# A nanobody against General stress protein 18

A helical tryptophan stood out on the surface of General stress protein 18, in a site that mixed hydrophobic side chains with threonines and acidic residues. All structures and binding changes described here were computed, not measured.

Target sequence: MTENANQNAPLTGKTVAFLATNGVEQVELTSPWEAVIAAGATPVLVSPESGTITAMQSDWDHGESFDVNTTVKDAKAEDFDGLVMPGGTLNADAMRVNKDAQAFVRAFFEQHKPVAAICHAPWTLIEAGVVEGRRLTSYPSLKTDLKNAGAQWVDEEVVVDNGLTTSRSPDDLDAFNAKVVEELSEGKHEDQTA

Starting nanobody: QVQLVESGGGSVQAGGSLRLSCAASGYTIGINVMGWFRQAPGKEREGVAALRTRSGSTYYADSVKGRFTVSLDNAKNTVYLQMNSLKPEDTALYYCAASVYLYVRGDDENYYNYWGQGTQVTVSA

Computed backbone of the complex, before any changes:
């Protein structure tokens, strides 16, 4: 018997922002992107760049290029039900210093919306000023940075703290994706704040 | 939420032309590919043509190459299928489809998330 797609589509009608730029770790973009589509959501690629971005694979090899749906300067958090931030060292390093990206990210916390970040993406959360007092994880090289920013860093494959979901690396993507879908289906968390 | 509405179907004699339109409305910013599929009576639905909305890259089924052209009017969020040199074998219900996937195989209906209701094209000998 064919499974009814509506019974397996808890994110129907939801729109999810994916914030990424050149150097994004390809699988950390494509895997959660496909997961939210499978759950019925519409993902949107938001970037400081217009046109296209080029992904990386394992920091050394260029991956595919992907069309940007809207720039971060033009995007408004109120148009999205949640935010996903893939990693990749070059992506996260460039993203963290972008003032429009910092403001865009902070707005999701102010609007009590789910935010997910994996690998090096939490560098941007530090710059946005949203990590103090939060329990979270990241790629291990960010541990000291996050602790110095006031976060409680833990070594777990997925951590959820009041609507903020974090994971460490591509090996964690199954757990990351499942929690991203779960948090988006739950919607706003009043305790998700800046 | 995206809605797709096809128009422009009809009857035409072999060798003739038709232009199908598909207007997309709702939250269209996440659409990466627009495509056309068709289903003849008793057959499986097959991909006909597709277009990446930002780059303009196109795909065509072998059976329609050189005869069909897909195009996009971004200002109207409307994709077109210009069908020339029509054959009786082109008779089918034509569907517009849209994809939000980053990577799309243009002929594979499993990569398309939104579908129109279809418009009938009938080509008589």
């Amino acid at each position: 018997m064919t499974e009814n797609a509506n019974q397996n589509a808890p994110l129907t009608g939801k729109t999810v922002a994916f914030l990424a730029t050149n150097g994004v770790e390809q699988v950390e973009l494509t895997s959660p992107w496909e997961a939210v589509i499978a759950a019925g959501a519409t993902p949107v690629l938001v970037s400081p760049e217009s046109g296209t971005i080029t992904a990386m694979q394992s920091d050394w090899d260029h991956g595919e290029s992907f069309d940007v749906n809207t720039t971060v300067k033009d995007a408004k958090a109120e148009d999205f039900d949640g935010l996903v931030m893939p990693g990749g060292t070059l992506n996260a390093d460039a993203m963290r210093v972008n003032k429009d990206a910092q403001a865009f990210v902070r707005a999701f916390f102010e609007q009590h919306k789910p935010v997910a970040a994996i690998c090096h993406a939490p560098w941007t959360l530090i710059e946005a000023g949203v990590v103090e007092g939060r329990r979270l994880t990241s790629y291990p090289s960010l541990k000291t940075d996050l602790k110095n920013a006031g976060a409680q860093w833990v070594d777990e494959e997925v951590v959820v703290d009041n609507g903020l979901t974090t994971s460490r690396s591509p090996d964690d993507l199954d757990a990351f994706n499942a929690k991203v879908v779960e948090e988006l289906s739950e919607g706003k968390h009043e305790d998700q704040t800046a | 939420q995206v809605q797709l509405v096809e128009s422009g179907g009809g009857s035409v004699q072999a060798g003739g032309s038709l232009r199908l339109s598909c207007a997309a409305s709702g939250y269209t910013i996440g659409i990466n590919v627009m495509g056309w599929f068709r289903q003849a009576p008793g057959k499986e639905r097959e991909g006909v043509a597709a277009l990446r909305t930002r780059s303009g890259s196109t795909y065509y089924a072998d059976s329609v190459k050189g005869r069909f052209t897909v195009s996009l009017d971004n200002a109207k969020n409307t994709v077109y299928l210009q069908m020339n040199s029509l054959k009786p074998e082109d008779t089918a219900l034509y569907y517009c489809a849209a994809s939000v996937y980053l990577y799309v195989r243009g002929d594979d209906e499993n990569y398309y998330n939104y579908w129109g209701q279809g418009t009938q094209v009938t080509v008589s000998a």

Numbering runs sequentially along each chain, without an antibody scheme. The nanobody's CDR3 lay against that tryptophan, target W33, while CDR1 covered target V44 and N69, and CDR2 offered R52 as a salt-bridge partner to target D67. Each variant was built on the baseline, the best design up to that point, and compared with it.

## N to L at position 32

N32 in CDR1 hydrogen-bonded to target N69. With leucine, computed binding went down. No reliable pose emerged, but leucine's side chain cannot hydrogen-bond, which probably mattered here.

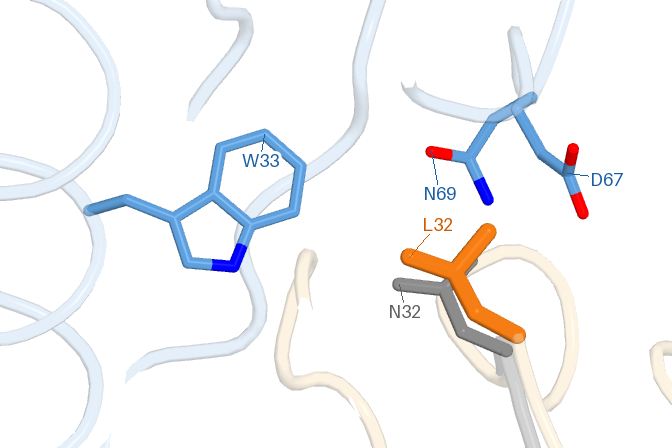
N to L at position 32, with the old side chain gray, the new one orange and target W33, D67 and N69 blue. Here and below, any dashes link polar atoms that lie close in one sampled model; some don't hold up in repeat predictions, and the text doesn't count them.

## Y to D at position 27

The ring of Y27 in CDR1 rested on target T15 and V44. The aspartate variant was predicted to bind much more weakly and could not be placed with confidence. A short carboxylate was presumably poor cover for those strand residues.

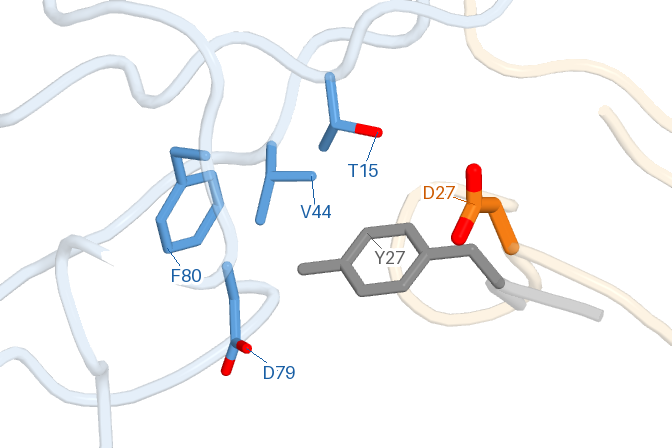
Y to D at position 27, with target T15, V44, D79 and F80.

## S to R at position 55

S55 in CDR2 only grazed target D67. Arginine sent computed binding sharply up and entered the baseline. It lay against target T52 and D67 and formed a salt bridge with the latter, although binder I29 stopped packing against target N69. Reach and complementary charge likely supplied the gain.

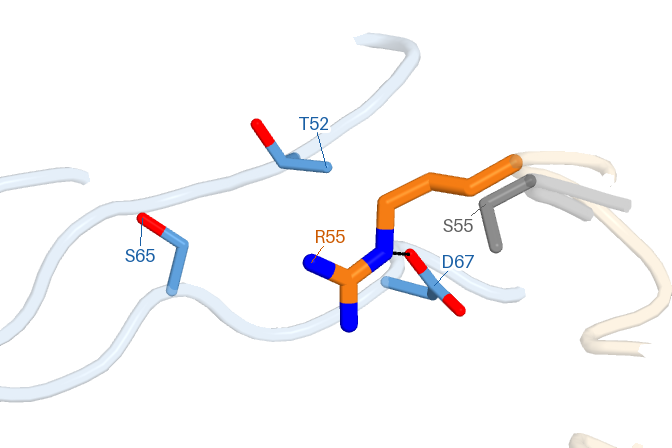
S to R at position 55, with target T52, S65 and D67.

## R to F at position 54 and V to R at position 100

Binder R54 lay against target D67 and N69 and hydrogen-bonded to the backbone of V68 and N69. Binder V100 contacted target I37 and P43 and made a backbone hydrogen bond to W33. Computed binding fell steeply for the pair, leaving no trustworthy pose. Lost hydrogen bonds, a charge on a nonpolar patch, or both could have been responsible.

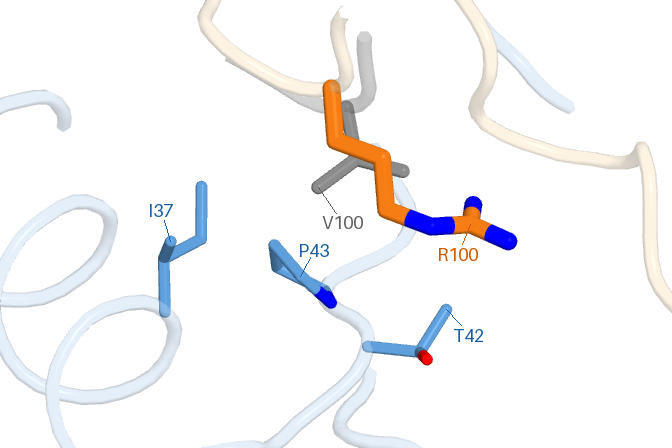
V to R at position 100, with target I37, T42 and P43.

## V to Y at position 100

Here V100, the binder's contact with target I37 and P43, was replaced alone. The variant was predicted to bind more weakly. Tyrosine kept the backbone bond and the P43 contact but traded target I37 for T42, while binder Y103 gained target T30. The ring may have fitted less well beside I37 than a compact branched side chain.

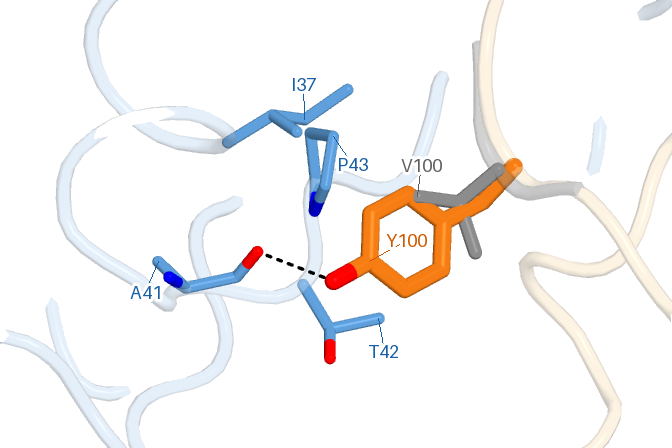
V to Y at position 100, with target I37, A41, T42 and P43.

## R to N at position 55

Binder R55 touched target T52 and paired with D67. Asparagine brought computed binding far down, and the pose became uncertain. Losing the salt bridge plausibly contributed, since asparagine is shorter and neutral.

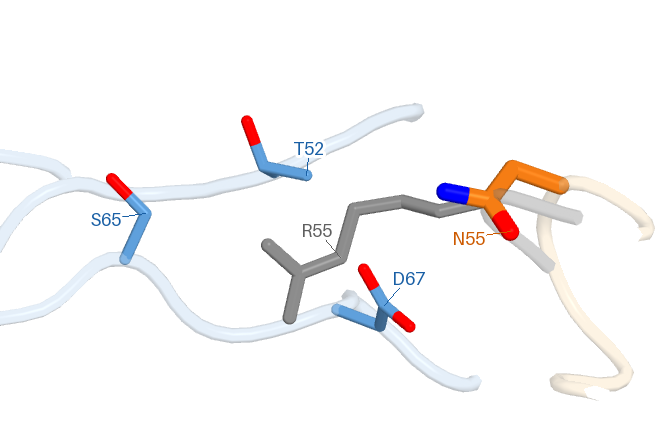
R to N at position 55, with target T52, S65 and D67.

## Y to R at position 103

Y103 in CDR3 hydrogen-bonded to target Q26 and leaned on E64 and F66. The arginine variant was predicted to bind more tightly and became the baseline. R103 gave up target Q26, kept E64 and F66, and added T30. It also formed a salt bridge with E64, the likeliest source of the improvement.

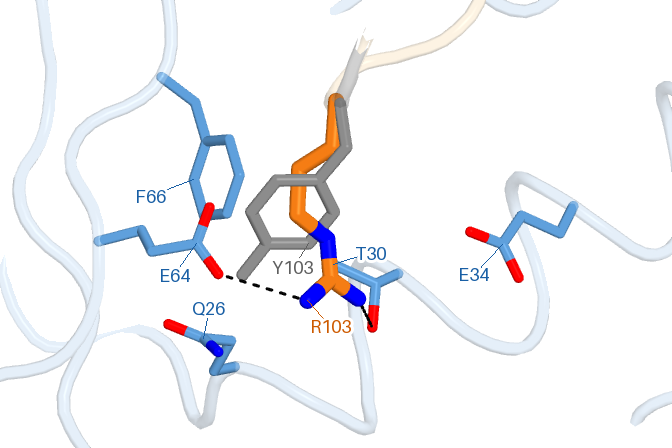
Y to R at position 103, with target Q26, T30, E34, E64 and F66.

## G to W at position 30

G30 in CDR1 brushed target T42, P43, V44 and N69. Computed binding dropped heavily with tryptophan. There was no dependable pose to inspect, but an indole was probably too large for the gap.

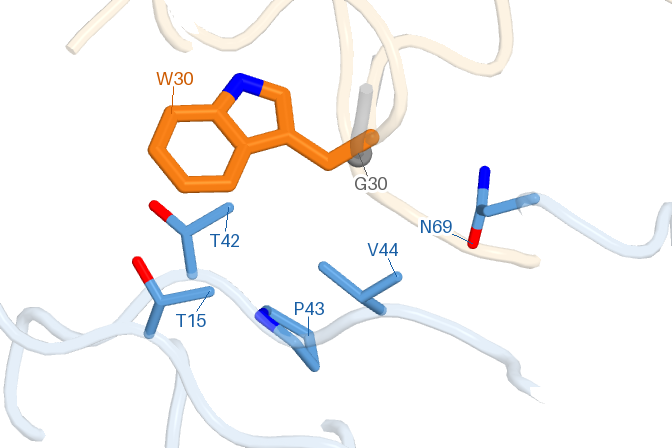
G to W at position 30, with target T15, T42, P43, V44 and N69.

## G to S at position 30 and R to S at position 55

Serines replaced both binder G30, with its faint contacts, and R55, which engaged target T52 and D67. Computed binding stayed about level, and the baseline was kept. S30 skimmed the same residues as glycine, while S55 hardly reached D67. Given arginine's earlier advantage over serine, S30 may have offset a loss, though it was never tested alone.

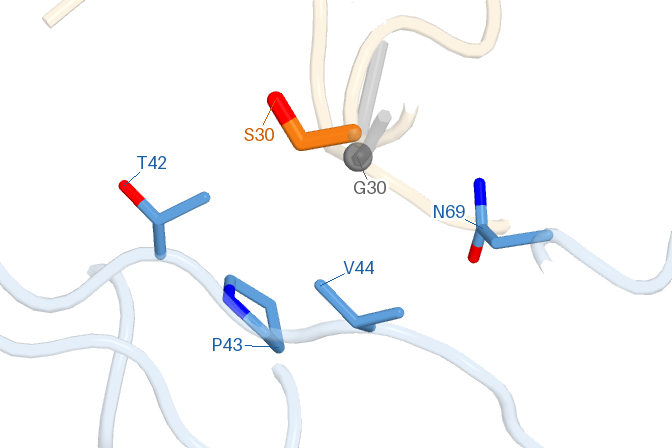
G to S at position 30, with target T42, P43, V44 and N69.

## G to A at position 30

Binder G30 still sat just within reach of target T42, P43, V44 and N69. With alanine, computed binding went up, and the substitution was carried forward. The contacts remained faint and did not explain the gain. A small side chain may have steadied the loop without crowding it.

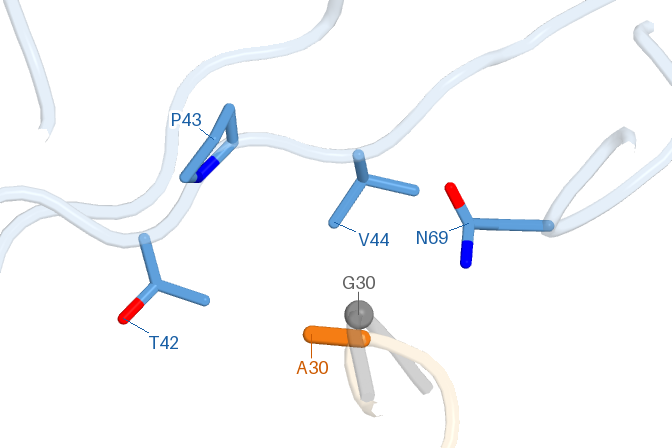
G to A at position 30, with target T42, P43, V44 and N69.

## L to K at position 102

L102 in CDR3 nestled among target L29, T30, W33 and F66. The lysine variant was predicted to bind far more weakly and had no convincing pose. Burying a charge in this largely hydrophobic pocket was probably costly.

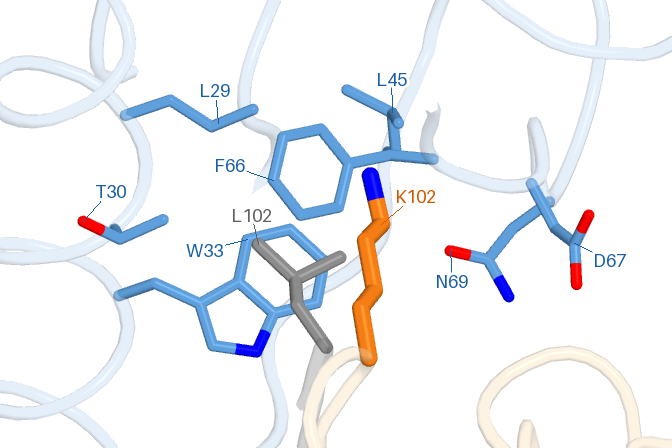
L to K at position 102, laid onto the earlier design's pose, with target L29, T30, W33, L45, F66, D67 and N69.

## N to D at position 32

Binder N32, the hydrogen-bond partner of target N69, was exchanged for an acid of similar shape. Computed binding went down sharply. The hydrogen bond survived, but the new carboxylate sat close to target D67, suggesting repulsion between like charges.

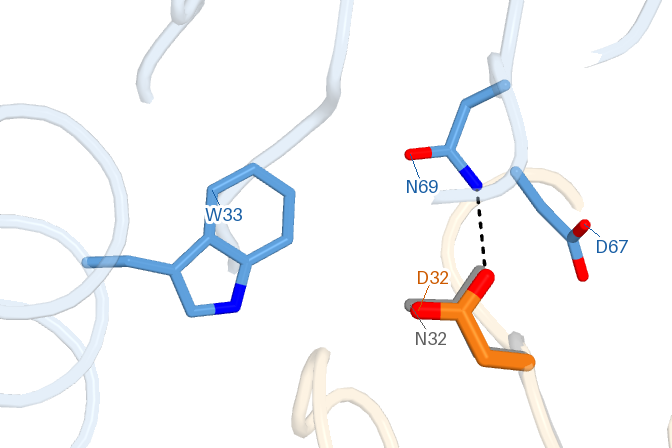
N to D at position 32, with target W33, D67 and N69.

## R to V at positions 55 and 103

Binder R55 and R103 formed salt bridges with target D67 and E64, respectively. With two valines, the nanobody was predicted to bind more weakly. V55 scarcely met target T52 and D67, and V103 rested on F66. The missing bridges were a likely cause, though their shares could not be separated.

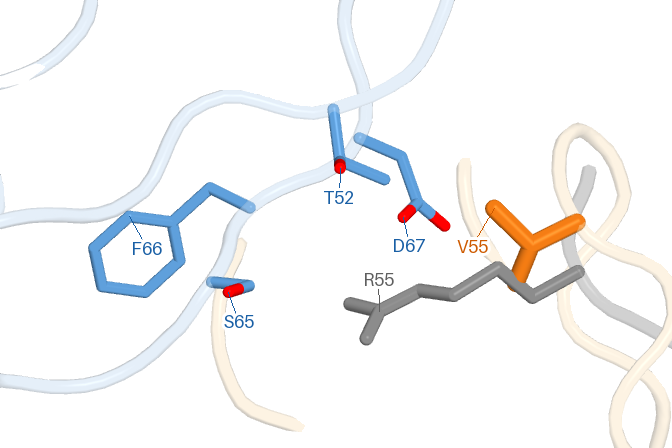
R to V at position 55, with target T52, S65, F66 and D67.

## I to A at position 31

I31 in CDR1 made only glancing contact with target N69. Alanine lowered computed binding greatly. It had no persistent target contact, and binder Y27 lost its packing against target T15 and T42. The isoleucine may therefore have braced the loop that positioned Y27.

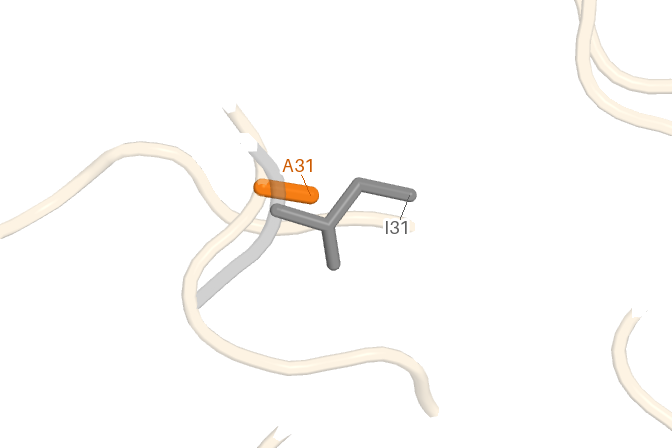
I to A at position 31, with no target residue close enough to be drawn.

## Y to L at position 101

Y101 in CDR3 lay across target E34 and I37. Much weaker binding was predicted for leucine. It retained only I37, and neighbouring binder V100 lost target P43. The broad ring seemed both to cover the helix and to help seat the loop.

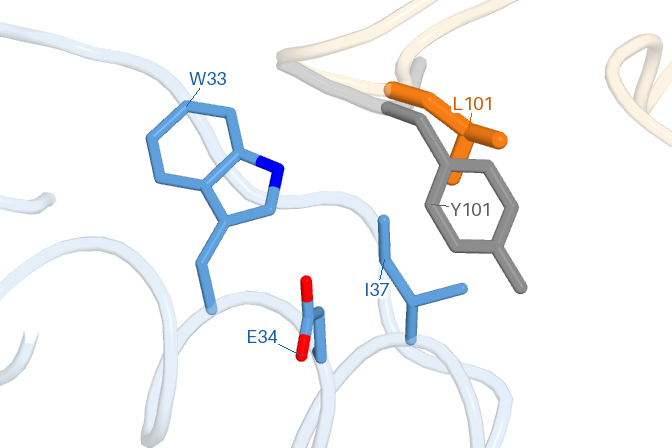
Y to L at position 101, with target W33, E34 and I37.

## N to Q at position 32 and V to I at position 100

Binder N32 bonded to target N69, while binder V100 met target W33, I37 and P43. Lengthening each by one carbon raised computed binding, and both substitutions were kept. Q32 held N69 and added a hydrogen bond to the backbone of target D67. I100 preserved the backbone bond to W33 and the I37 contact, exchanging P43 for T42. Elsewhere, binder R54 lost its hydrogen bond to the target V68 backbone, as did binder Y114 to target T42. Extra reach at either position could have outweighed those losses.

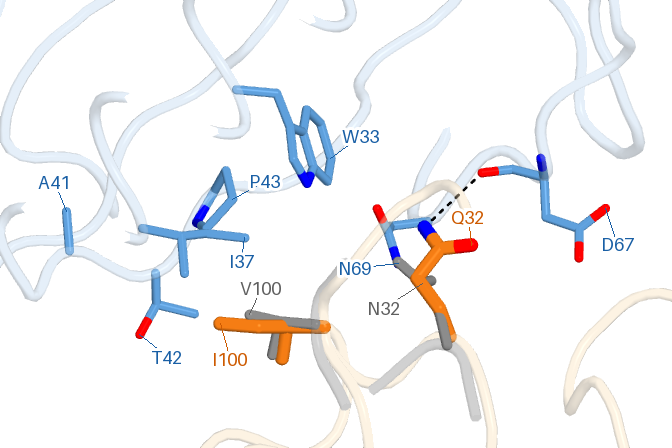
N to Q at position 32 and V to I at position 100, with target W33, I37, A41, T42, P43, D67 and N69.

## The resulting design and the target's preferences

That last variant was the best overall, carrying A30, Q32, R55, I100 and R103. Its interface was modelled with confidence, and it was predicted to bind far more tightly than the starting nanobody.

Final sequence: QVQLVESGGGSVQAGGSLRLSCAASGYTIAIQVMGWFRQAPGKEREGVAALRTRRGSTYYADSVKGRFTVSLDNAKNTVYLQMNSLKPEDTALYYCAASIYLRVRGDDENYYNYWGQGTQVTVSA

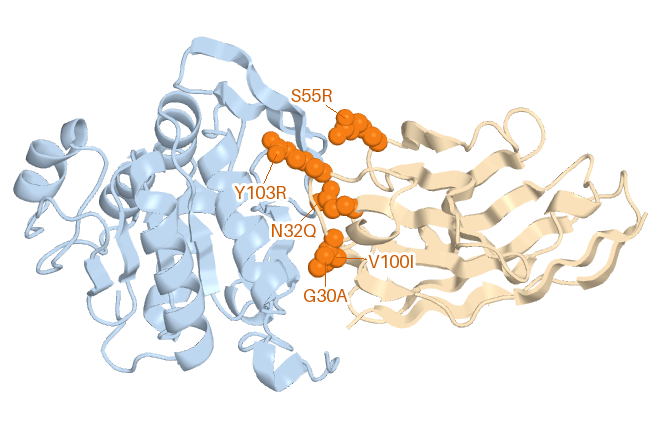
The whole final complex, with the target pale blue, the binder pale orange and side chains that differ from the start as orange spheres.

Around target W33 and I37, the predictions favored a hydrophobic stretch of CDR3: a branched aliphatic residue at 100, tyrosine at 101 and leucine at 102. At the acidic part of the site they favored arginines, with binder R55 joining R52 at target D67 and binder R103 pairing with target E64. In CDR1 they preferred tyrosine at 27 over target T15 and V44, a small alanine at 30, isoleucine at 31 and a neutral amide at 32 facing target N69.

They argued against acids at binder positions 27 and 32, leucine at 32, lysine at 102, and large rings at 30 or 100. Shortening the side chains at 31, 55 or 101 was also disfavored, even where, as at 31, the original hardly touched the target.